The target is the pyocin activator protein PrtN from Rhodobacterales.

Target sequence: MDTTELLLKHYGFRPYIPLAEAGSLWGHTEKTMKDKIDSGEIRLPYFTSDGKQKSVKLVRVANIATILDQRSAEADREFAKLWS

Starting antibody Fv: VH: EVKLHQSGAELVNPGASVKISCKAPGYTFTYNLIEWVKQRPGHGLEWIGEILIDNGETNYNEKFKDKATFTADTSSNTAYMQLSSLTSDDSAVYYCAKSYPVYWGQGTTVTVSS VL: DIELTQSPSSMYASLGERVTITCKASQDIHKNLNWFQQKPGKSPKTLIYHASKLKDGVPSRFSGSGSGQDYSLIISSLEFEDMGIYYCLQVEDLPWTFGGGTKLELK

Folding the sequences together gives this model.
């Protein structure tokens, strides 16, 4: 079962979730997540229906899965260095 | 099984407003994004928009932006949709749904009298 | 807005028959498509999410397939309780949009 499928089940089968909800994976508020995404620190695109600040900001679950897989791959490489 | 509970049927006059409620069960999770859907005989299903109960943020289908207004009460885990300036075109069954939409409410019938 | 075209708009089928309902999107929706069933006077019931994933508790005779713009719902062996209207729904981009529905009736 791939990461996207696991996250879909975790998020109640929603392909998009609120940015506020996704932020919990970083321990960040919605504002912190938005600021870090806008600055380029977190590579997680979000979208809204009309671009207003009070609109729900949505992120694709598949893009979250990609970030988690990249972080896992980095961690595996660092672990392999320690055991080499 | 998760069930959303909606307020009862409404019979209203043209030009009036109506407010429909949608309550999630009391052990409900954080980040309740509630979808609203209109079903009219012969016109299929239309997505009206959504509200995140937790903070009151919304997305509206442009088609309904001047018709529907969403509010929420986080303490009761209840979403509300107000429909304004009612016409016969607003006579429909309105559903709320969660998990986009995996869990549906029972529907609320709104009938606008002539 | 992404347009979904369901085919057929209605059909008759016999018990035990294999039924296929299609949903064509006006653009690539990357499997962001759900299928649901609605019986008269009842709330919708979601069957399939993410084009092919069966929701827990849905009978295994239901399956979904497709990618890009072309998607299908398949009932491998029709049962009496499968009568109703079937809808597809895209969740690729706002506003979310529904197919026109397919009414499935017993022959």
């Amino acid at each position: 079962m791939d990461t996207t499928e696991l996250l879909l089940k975790h998020y109640g089968f929603r392909p998009y979730i609120p940015l506020a909800e996704a932020g919990s994976l970083w321990g960040h508020t919605e504002k912190t997540m938005k600021d870090k995404i806008d600055s380029g620190e977190i590579r997680l695109p979000y979208f809204t229906s009309d671009g207003k600040q009070k609109s729900v900001k949505l992120v694709r679950v598949a893009n979250i899965a990609t970030i988690l897989d990249q972080r896992s791959a980095e961690a595996d490489r660092e672990f392999a260095k320690l055991w080499s | 099984e998760v069930k959303l509970h909606q307020s009862g049927a409404e019979l209203v006059n043209p030009g009036a407003s109506v407010k429909i409620s949608c309550k999630a069960p009391g052990y409900t999770f954080t980040y309740n994004l509630i979808e609203w859907v209109k079903q009219r005989p012969g016109h299929g299903l239309e997505w009206i928009g959504e509200i995140l109960i937790d903070n009151g943020e919304t997305n509206y289908n442009e088609k309904f932006k001047d018709k529907a207004t969403f509010t929420a009460d986080t303490s009761s885990n209840t979403a509300y949709m107000q429909l304004s300036s009612l016409t016969s075109d607003d006579s429909a069954v309105y559903y709320c749904a969660k998990s986009y939409p995996v869990y549906w409410g029972q529907g609320t019938t709104v009938t606008v009298s002539s | 807005d992404i347009e979904l075209t369901q085919s057929p708009s209605s059909m008759y089928a016999s018990l035990g028959e294999r039924v296929t309902i299609t949903c064509k999107a006006s653009q690539d929706i990357h499997k962001n498509l759900n299928w649901f069933q609605q019986k008269p006077g009842k709330s919708p019931k979601t069957l399939i999410y993410h084009a092919s994933k069966l929701k827990d508790g849905v009978p295994s005779r239901f399956s979904g397939s497709g990618s890009g713009q072309d998607y299908s719902l398949i009932i491998s062996s029709l049962e009496f309780e499968d009568m109703g209207i079937y809808y597809c729904l895209q969740v690729e981009d706002l506003p979310w949009t529904f197919g026109g529905g397919t009414k499935l009736e017993l022959k």

All structures and outcomes described here come from computation, and none has been measured in an experiment.

The first design combines H:Glu57Lys + H:Val102Leu (H: and L: mark the antibody's heavy and light chains, each numbered sequentially; target residues have no prefix). In CDR-H2, H:Glu57 forms a salt bridge with Lys57 and lies against Lys54, Ser55 and Val56, close to the like-charged Glu30. In CDR-H3, H:Val102 touches Phe13. The design ranks lower than the starting antibody and cannot be placed reliably on the target. Putting a positive charge beside two target lysines is a plausible cause, although the larger leucine may contribute.

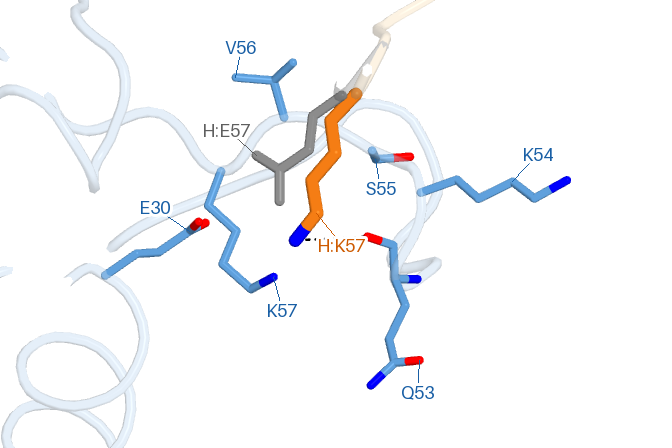
H:Glu57Lys near Glu30 and the Gln53 to Lys57 stretch, with the old side chain in gray, the new one in orange and target residues in blue. Dashes in these pictures mark polar contacts in a single prediction; the text follows the consensus of the predictions, so the two can differ.

Working again from the starting antibody, the next design is H:Ser99Asp + L:Asn32Gly. H:Ser99 in CDR-H3 rests against Arg14, while L:Asn32 in CDR-L1 grazes Pro15 and Arg60. Predicted binding is essentially unchanged, and neither substitution is kept. The aspartate only brushes Gly12 and Arg14, and the glycine makes no lasting contact. An acid near an arginine offers a possible salt bridge, but none forms here.

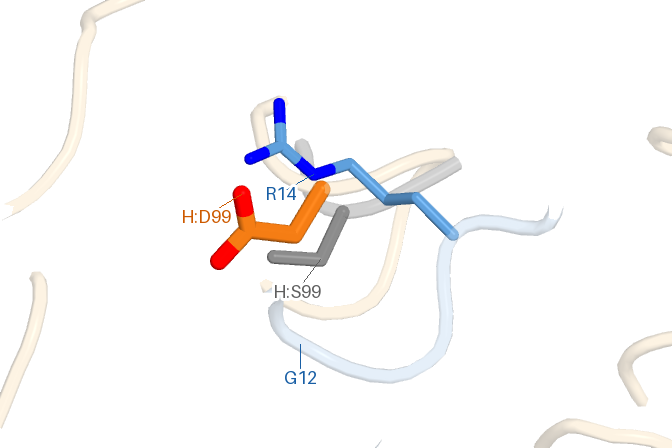
H:Ser99Asp with Gly12 and Arg14.

H:Leu33Trp + H:Tyr100Ile enlarges a CDR-H1 residue that touches Pro18 and Val56 and shrinks a CDR-H3 residue that touches Arg14 and Pro15. The pair scores about level with the starting antibody, which remains the best design so far. The antibody shifts, bringing both new side chains against Arg14, which also gains salt bridges to H:Glu35 and H:Glu50. Meanwhile H:Tyr31 leaves Ala20 and H:Leu52 leaves Pro18, so the gains and losses may simply cancel.

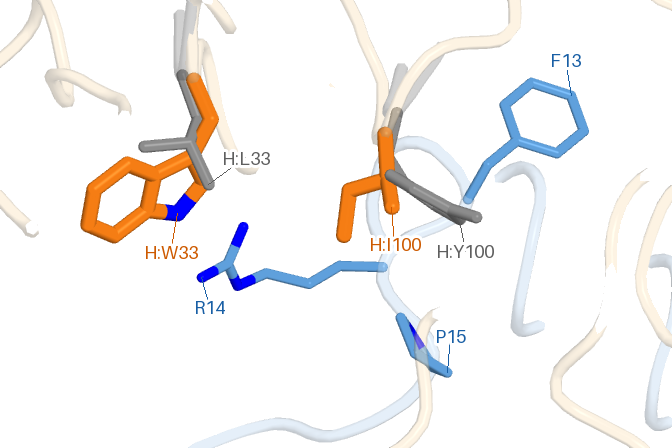
H:Tyr100Ile + H:Leu33Trp with Phe13, Arg14 and Pro15, the earlier antibody overlaid on the new pose.

Two aspartates enter with H:Asn55Asp + L:Glu92Asp. H:Asn55 in CDR-H2 hydrogen-bonds to Glu30. L:Glu92 in CDR-L3 forms a salt bridge with Arg60 and, through its backbone, a hydrogen bond to Tyr16. The result is a predicted gain, and both substitutions are carried forward.

The shorter L:Asp92 retains the salt bridge, whereas H:Asp55 loses touch with the target. The antibody also moves: H:Tyr31 exchanges Ala20 and Glu21 for Arg14, H:Leu33 releases Pro18, and H:Ser99 and H:Tyr100 reach Phe13. Closer engagement of the Phe13 to Pro15 loop may explain the gain, which cannot be assigned to either substitution alone.

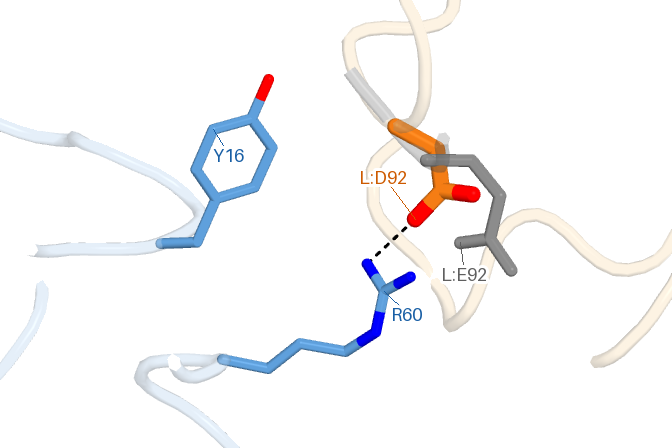
L:Glu92Asp with Tyr16 and Arg60.

L:Asp92Asn then replaces the acid paired with Arg60 by an amide of almost the same size. This design scores below the best design so far, and its position on the target becomes uncertain. Because shape is nearly preserved and nothing else changes, the negative charge is probably what matters. Both glutamate and aspartate can supply it.

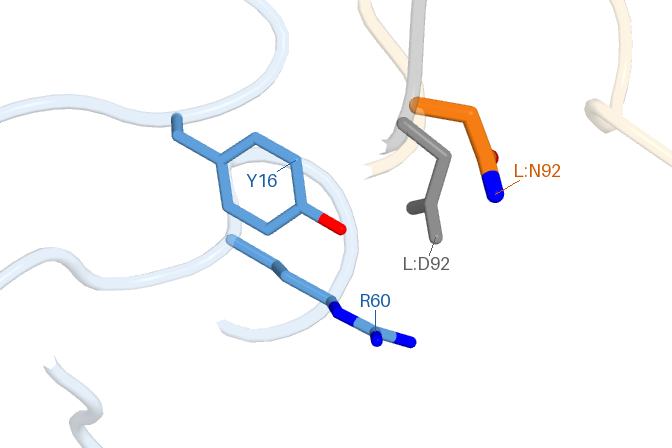
L:Asp92Asn with Tyr16 and Arg60.

With L:Asp92 retained, H:Tyr100Val + L:Val91Ala trims two side chains that meet the same target loop. H:Tyr100 spans Phe13, Arg14 and Pro15, and L:Val91 in CDR-L3 touches Pro15. Predicted binding is greatly reduced, and no dependable arrangement of the complex emerges. Removing nonpolar surface from two neighbors of Pro15 probably leaves the loop poorly covered, though the share of each is unknown.

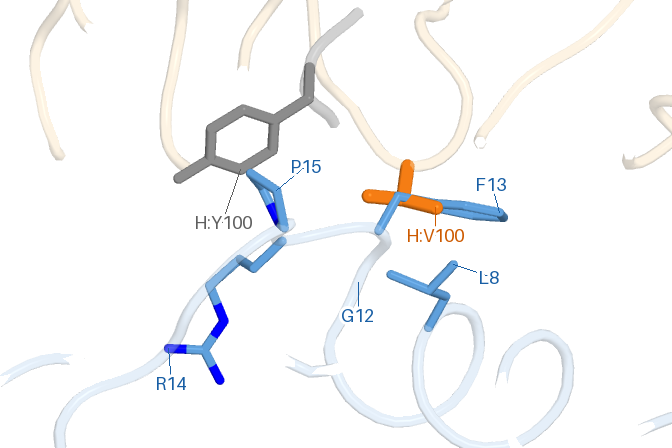
H:Tyr100Val overlaid on the earlier pose, with Leu8 and the Gly12 to Pro15 loop.

In H:Tyr31Lys + L:Tyr49Lys, two aromatic rings give way to positive charges. H:Tyr31 in CDR-H1 lies along Arg14, and the framework residue L:Tyr49 contacts Leu8 and Phe13. The combination is expected to hurt and is set aside. No reliable pose is available to inspect, but either lysine could be at fault: one would face a like charge, and the other a hydrophobic patch.

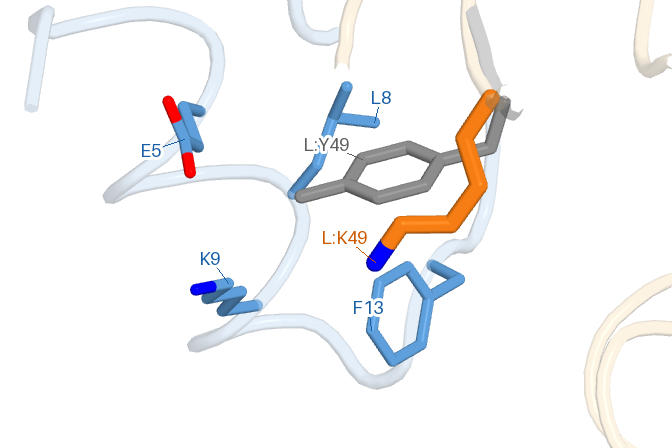
L:Tyr49Lys overlaid on the earlier pose, with Glu5, Leu8, Lys9 and Phe13.

H:Tyr31Asp + H:Tyr100Phe places an acid where a ring meets Arg14 and removes the hydroxyl from the tyrosine covering Phe13, Arg14 and Pro15. It ranks lower than the best design so far. In a shifted pose, H:Asp31 makes only glancing contact with Arg14, and H:Phe100 keeps Arg14 and Pro15 but loses Phe13. A new hydrogen bond from H:Ser99 to the Gly12 backbone apparently does not make up for the reduced aromatic contact.

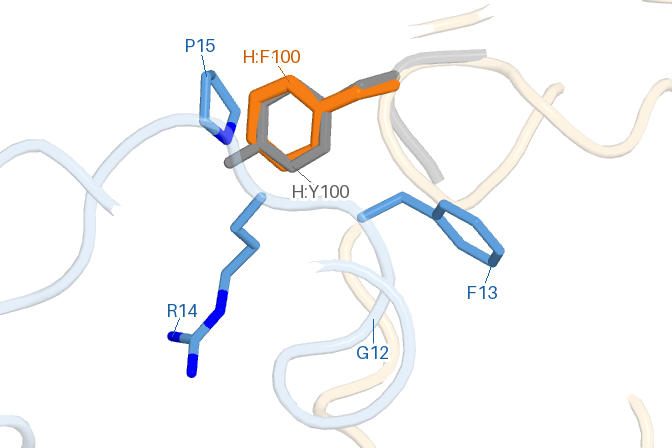
H:Tyr100Phe with Gly12, Phe13, Arg14 and Pro15.

The next design, L:Lys53Phe + L:Leu94Thr, alters only the light chain. L:Lys53 in CDR-L2 forms a salt bridge with Asp2, while L:Leu94 in CDR-L3 has no persistent partner in the current pose. Predicted binding is improved, and this becomes the best design so far.

L:Phe53 lies against Asp2 and against Thr4, Glu5 and Leu8 of the target's N-terminal helix. An exposed salt bridge is often worth little because water competes for both charges, so a ring covering a helix face can be a good exchange. L:Thr94 remains out of contact, making the phenylalanine the likelier contributor, although the two are not tested separately.

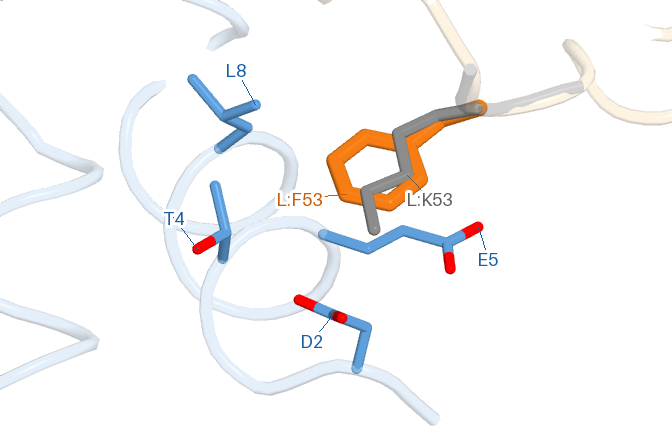
L:Lys53Phe with Asp2, Thr4, Glu5 and Leu8.

On this new background, H:Tyr31Thr + H:Tyr103Arg replaces the CDR-H1 ring beside Arg14 and a CDR-H3 ring beside Phe13. The predicted loss is large, with no trustworthy placement of the antibody. Threonine may be too short to lie along the arginine, and H:Arg103 would bring a charge next to a nonpolar ring. Like the lysine and aspartate designs, this one cannot isolate the role of H:Tyr31.

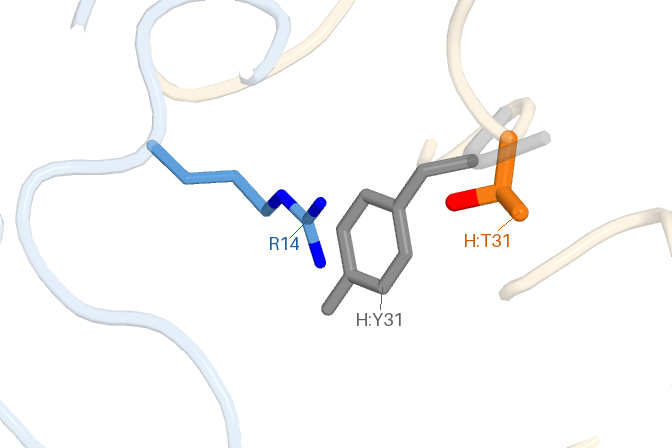
H:Tyr31Thr overlaid on the earlier pose, with Arg14.

H:Tyr100Phe + L:His30Glu again removes the hydroxyl from the tyrosine over Phe13, Arg14 and Pro15. Its partner substitution replaces a CDR-L1 histidine that leans on Arg60 and hydrogen-bonds to it. The design scores far below the best design so far.

Despite its complementary charge, L:Glu30 does not hold Arg60, and H:Phe100 only skims Pro15 and Tyr16. The antibody slides back toward its starting contacts with Pro18, Ala20 and Glu21. Both designs containing H:Phe100 lose its contact with Phe13, hinting at a role for the hydroxyl, but each carries a second change.

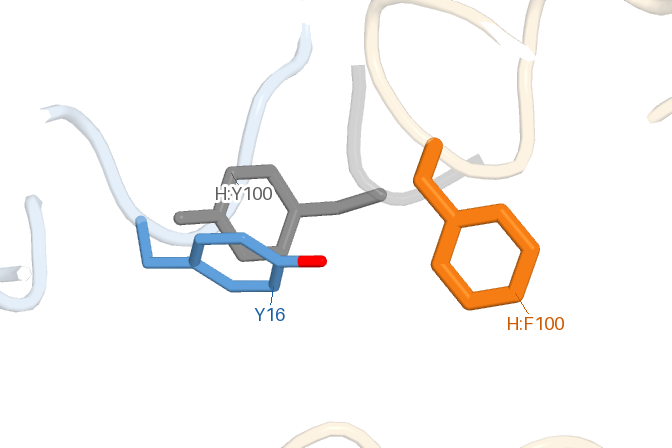
H:Tyr100Phe with Tyr16, the earlier antibody overlaid on the new pose.

The single substitution L:Phe53Trp enlarges the ring that covers Asp2, Thr4, Glu5 and Leu8. It ranks much lower, and the complex no longer settles into a credible pose. Since tryptophan is also aromatic, the likely problem is fit: its fused rings may be too bulky for the space against the helix. L:Phe53 stays.

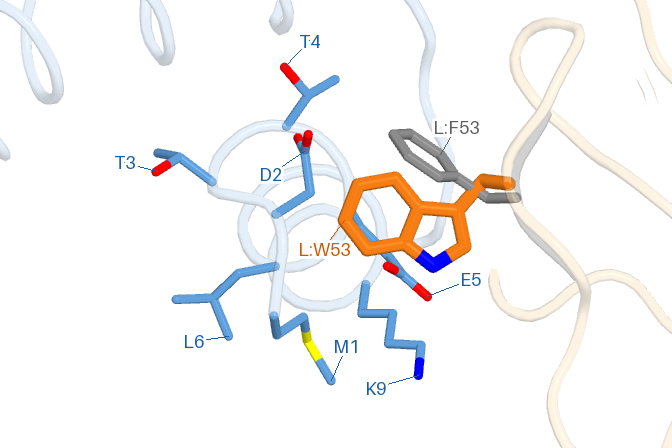
L:Phe53Trp overlaid on the earlier pose, with Met1 to Leu6 and Lys9.

H:Ile34Met changes a CDR-H1 residue that has no regular contact with the target. The design scores above the best design so far and takes its place. Methionine does not reach the target either, but nearby H:Thr30 now touches Gly12. Position 34 usually points into the antibody core, so a flexible, unbranched side chain may adjust how the loop sits, an indirect explanation that remains tentative.

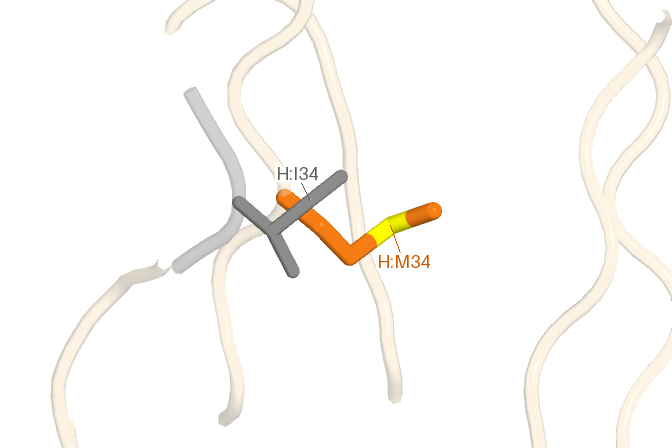
H:Ile34Met, with no target residue close enough to be drawn.

L:Tyr49Pro + L:Phe53Tyr alters two rings facing the helix. L:Tyr49 hydrogen-bonds to Glu5 and contacts Leu8 and Phe13, while L:Phe53 covers Asp2, Thr4, Glu5 and Leu8. Predicted binding is sharply reduced. The antibody adopts a different pose in which both new residues touch Phe13 and L:Tyr53 hydrogen-bonds to Glu5, but neither reaches Leu8. Proline removes a ring and may distort the backbone leading into CDR-L2, so the added hydroxyl at position 53 cannot be judged on its own.

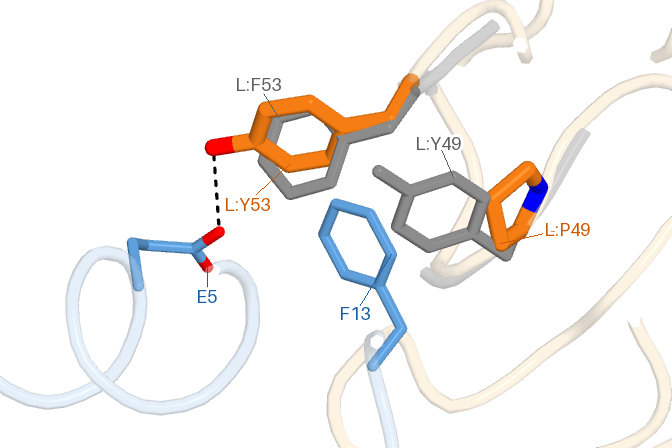
L:Phe53Tyr + L:Tyr49Pro with Glu5 and Phe13, the earlier antibody overlaid on the new pose.

H:Leu52Asp introduces a charge in CDR-H2, at a residue that originally touched Pro18 but now stands clear of the target. It is expected to hurt, so the leucine is retained. The aspartate also finds no partner, and the contact between H:Thr30 and Gly12 disappears. Direct contacts at position 52 do not explain the loss, which may reflect a disturbance of neighboring CDR-H1.

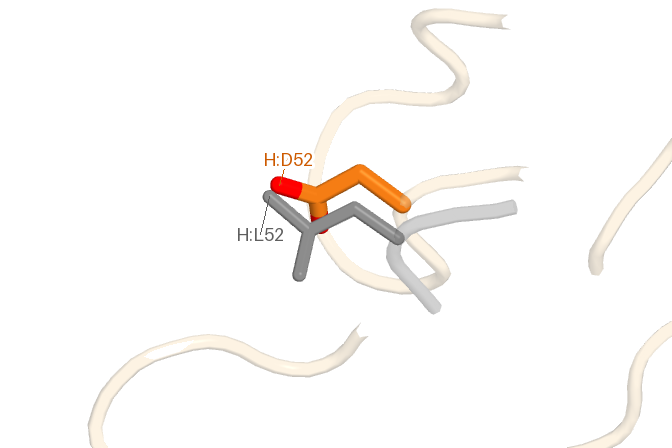
H:Leu52Asp, with no target residue near enough to show.

In H:Tyr103Gln + L:Asp56Tyr, the CDR-H3 tyrosine being replaced now only grazes Phe13, and the CDR-L2 aspartate forms a salt bridge with Lys9. This design ranks far lower and yields no convincing pose. Losing the charge pair with the helix is a reasonable explanation. However, both designs that replace H:Tyr103 show large predicted losses, so that ring may matter more than its light contact suggests.

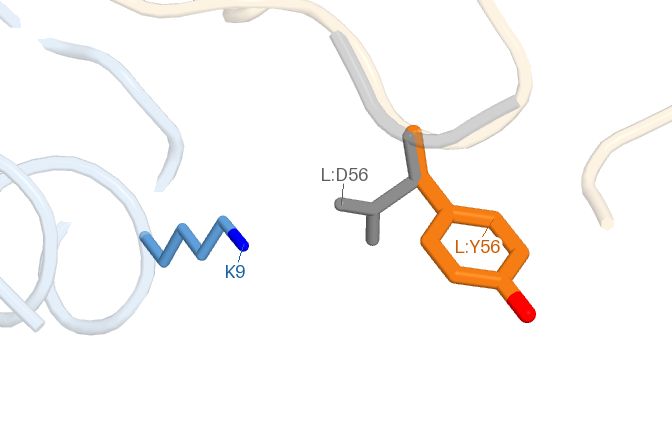
L:Asp56Tyr overlaid on the earlier pose, with Lys9.

H:Ser99Tyr puts a large ring in place of the small CDR-H3 residue touching Phe13. The outcome is a predicted loss, and serine is kept. The tyrosine contacts both Gly12 and Phe13, but H:Thr30 loses Gly12, suggesting that the ring displaces an existing contact. The much smaller aspartate made little difference here, although in an earlier pose and with another substitution.

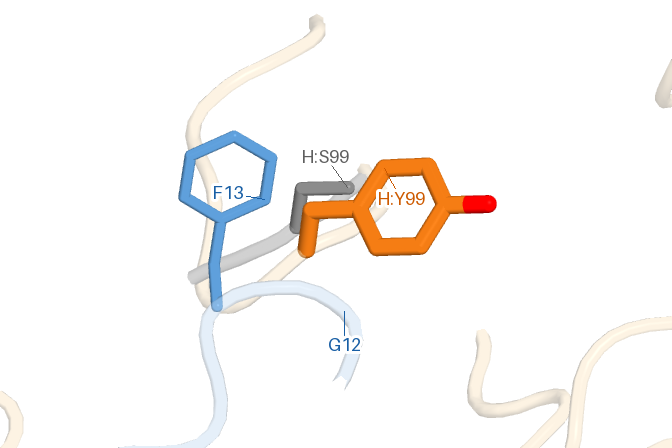
H:Ser99Tyr with Gly12 and Phe13.

The best design overall carries H:Ile34Met + H:Asn55Asp + L:Lys53Phe + L:Glu92Asp + L:Leu94Thr. It ranks far above the starting antibody, and its interface is predicted with moderate confidence.

Final sequences: VH: EVKLHQSGAELVNPGASVKISCKAPGYTFTYNLMEWVKQRPGHGLEWIGEILIDDGETNYNEKFKDKATFTADTSSNTAYMQLSSLTSDDSAVYYCAKSYPVYWGQGTTVTVSS VL: DIELTQSPSSMYASLGERVTITCKASQDIHKNLNWFQQKPGKSPKTLIYHASFLKDGVPSRFSGSGSGQDYSLIISSLEFEDMGIYYCLQVDDTPWTFGGGTKLELK

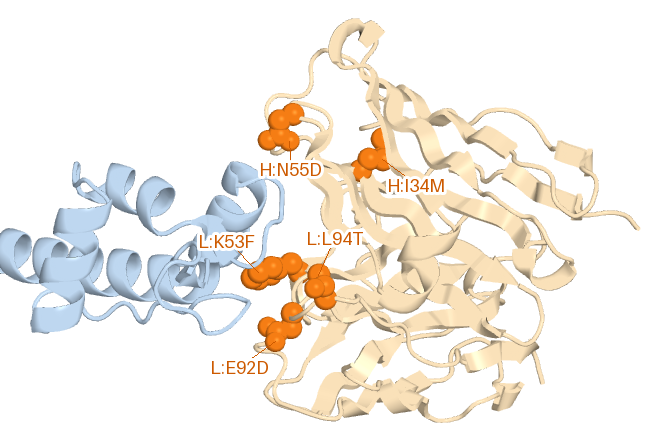
The final complex, with the target in pale blue, the antibody in pale orange and side chains that differ from the start as orange spheres.

The predictions favor a binder that covers the target's N-terminal helix and the following loop with well-fitted rings. On the helix, L:Phe53 and L:His50 meet Thr4 and Leu8, while L:Tyr49 links Leu8 to Phe13 and hydrogen-bonds to Glu5. On the loop, H:Tyr100 spans Phe13 to Pro15 and H:Tyr31 lies along Arg14. Smaller residues complete this surface: H:Thr30 at Gly12, H:Ser99 and H:Val102 at Phe13, and L:Asn32 at Pro15. H:Met34 appears to help from outside the interface.

Acids are favored where they pair with a target base, most clearly L:Asp92 with Arg60, which L:His30 also holds, and probably L:Asp56 with Lys9. The predictions argue against neutralizing L:Asp92, enlarging L:Phe53 to tryptophan, adding a ring at H:Ser99 or putting an acid at H:Leu52. With less certainty, since the evidence comes from paired substitutions, they also discourage exchanging the interface tyrosines for small or charged residues, or adding an acid merely because an arginine is nearby.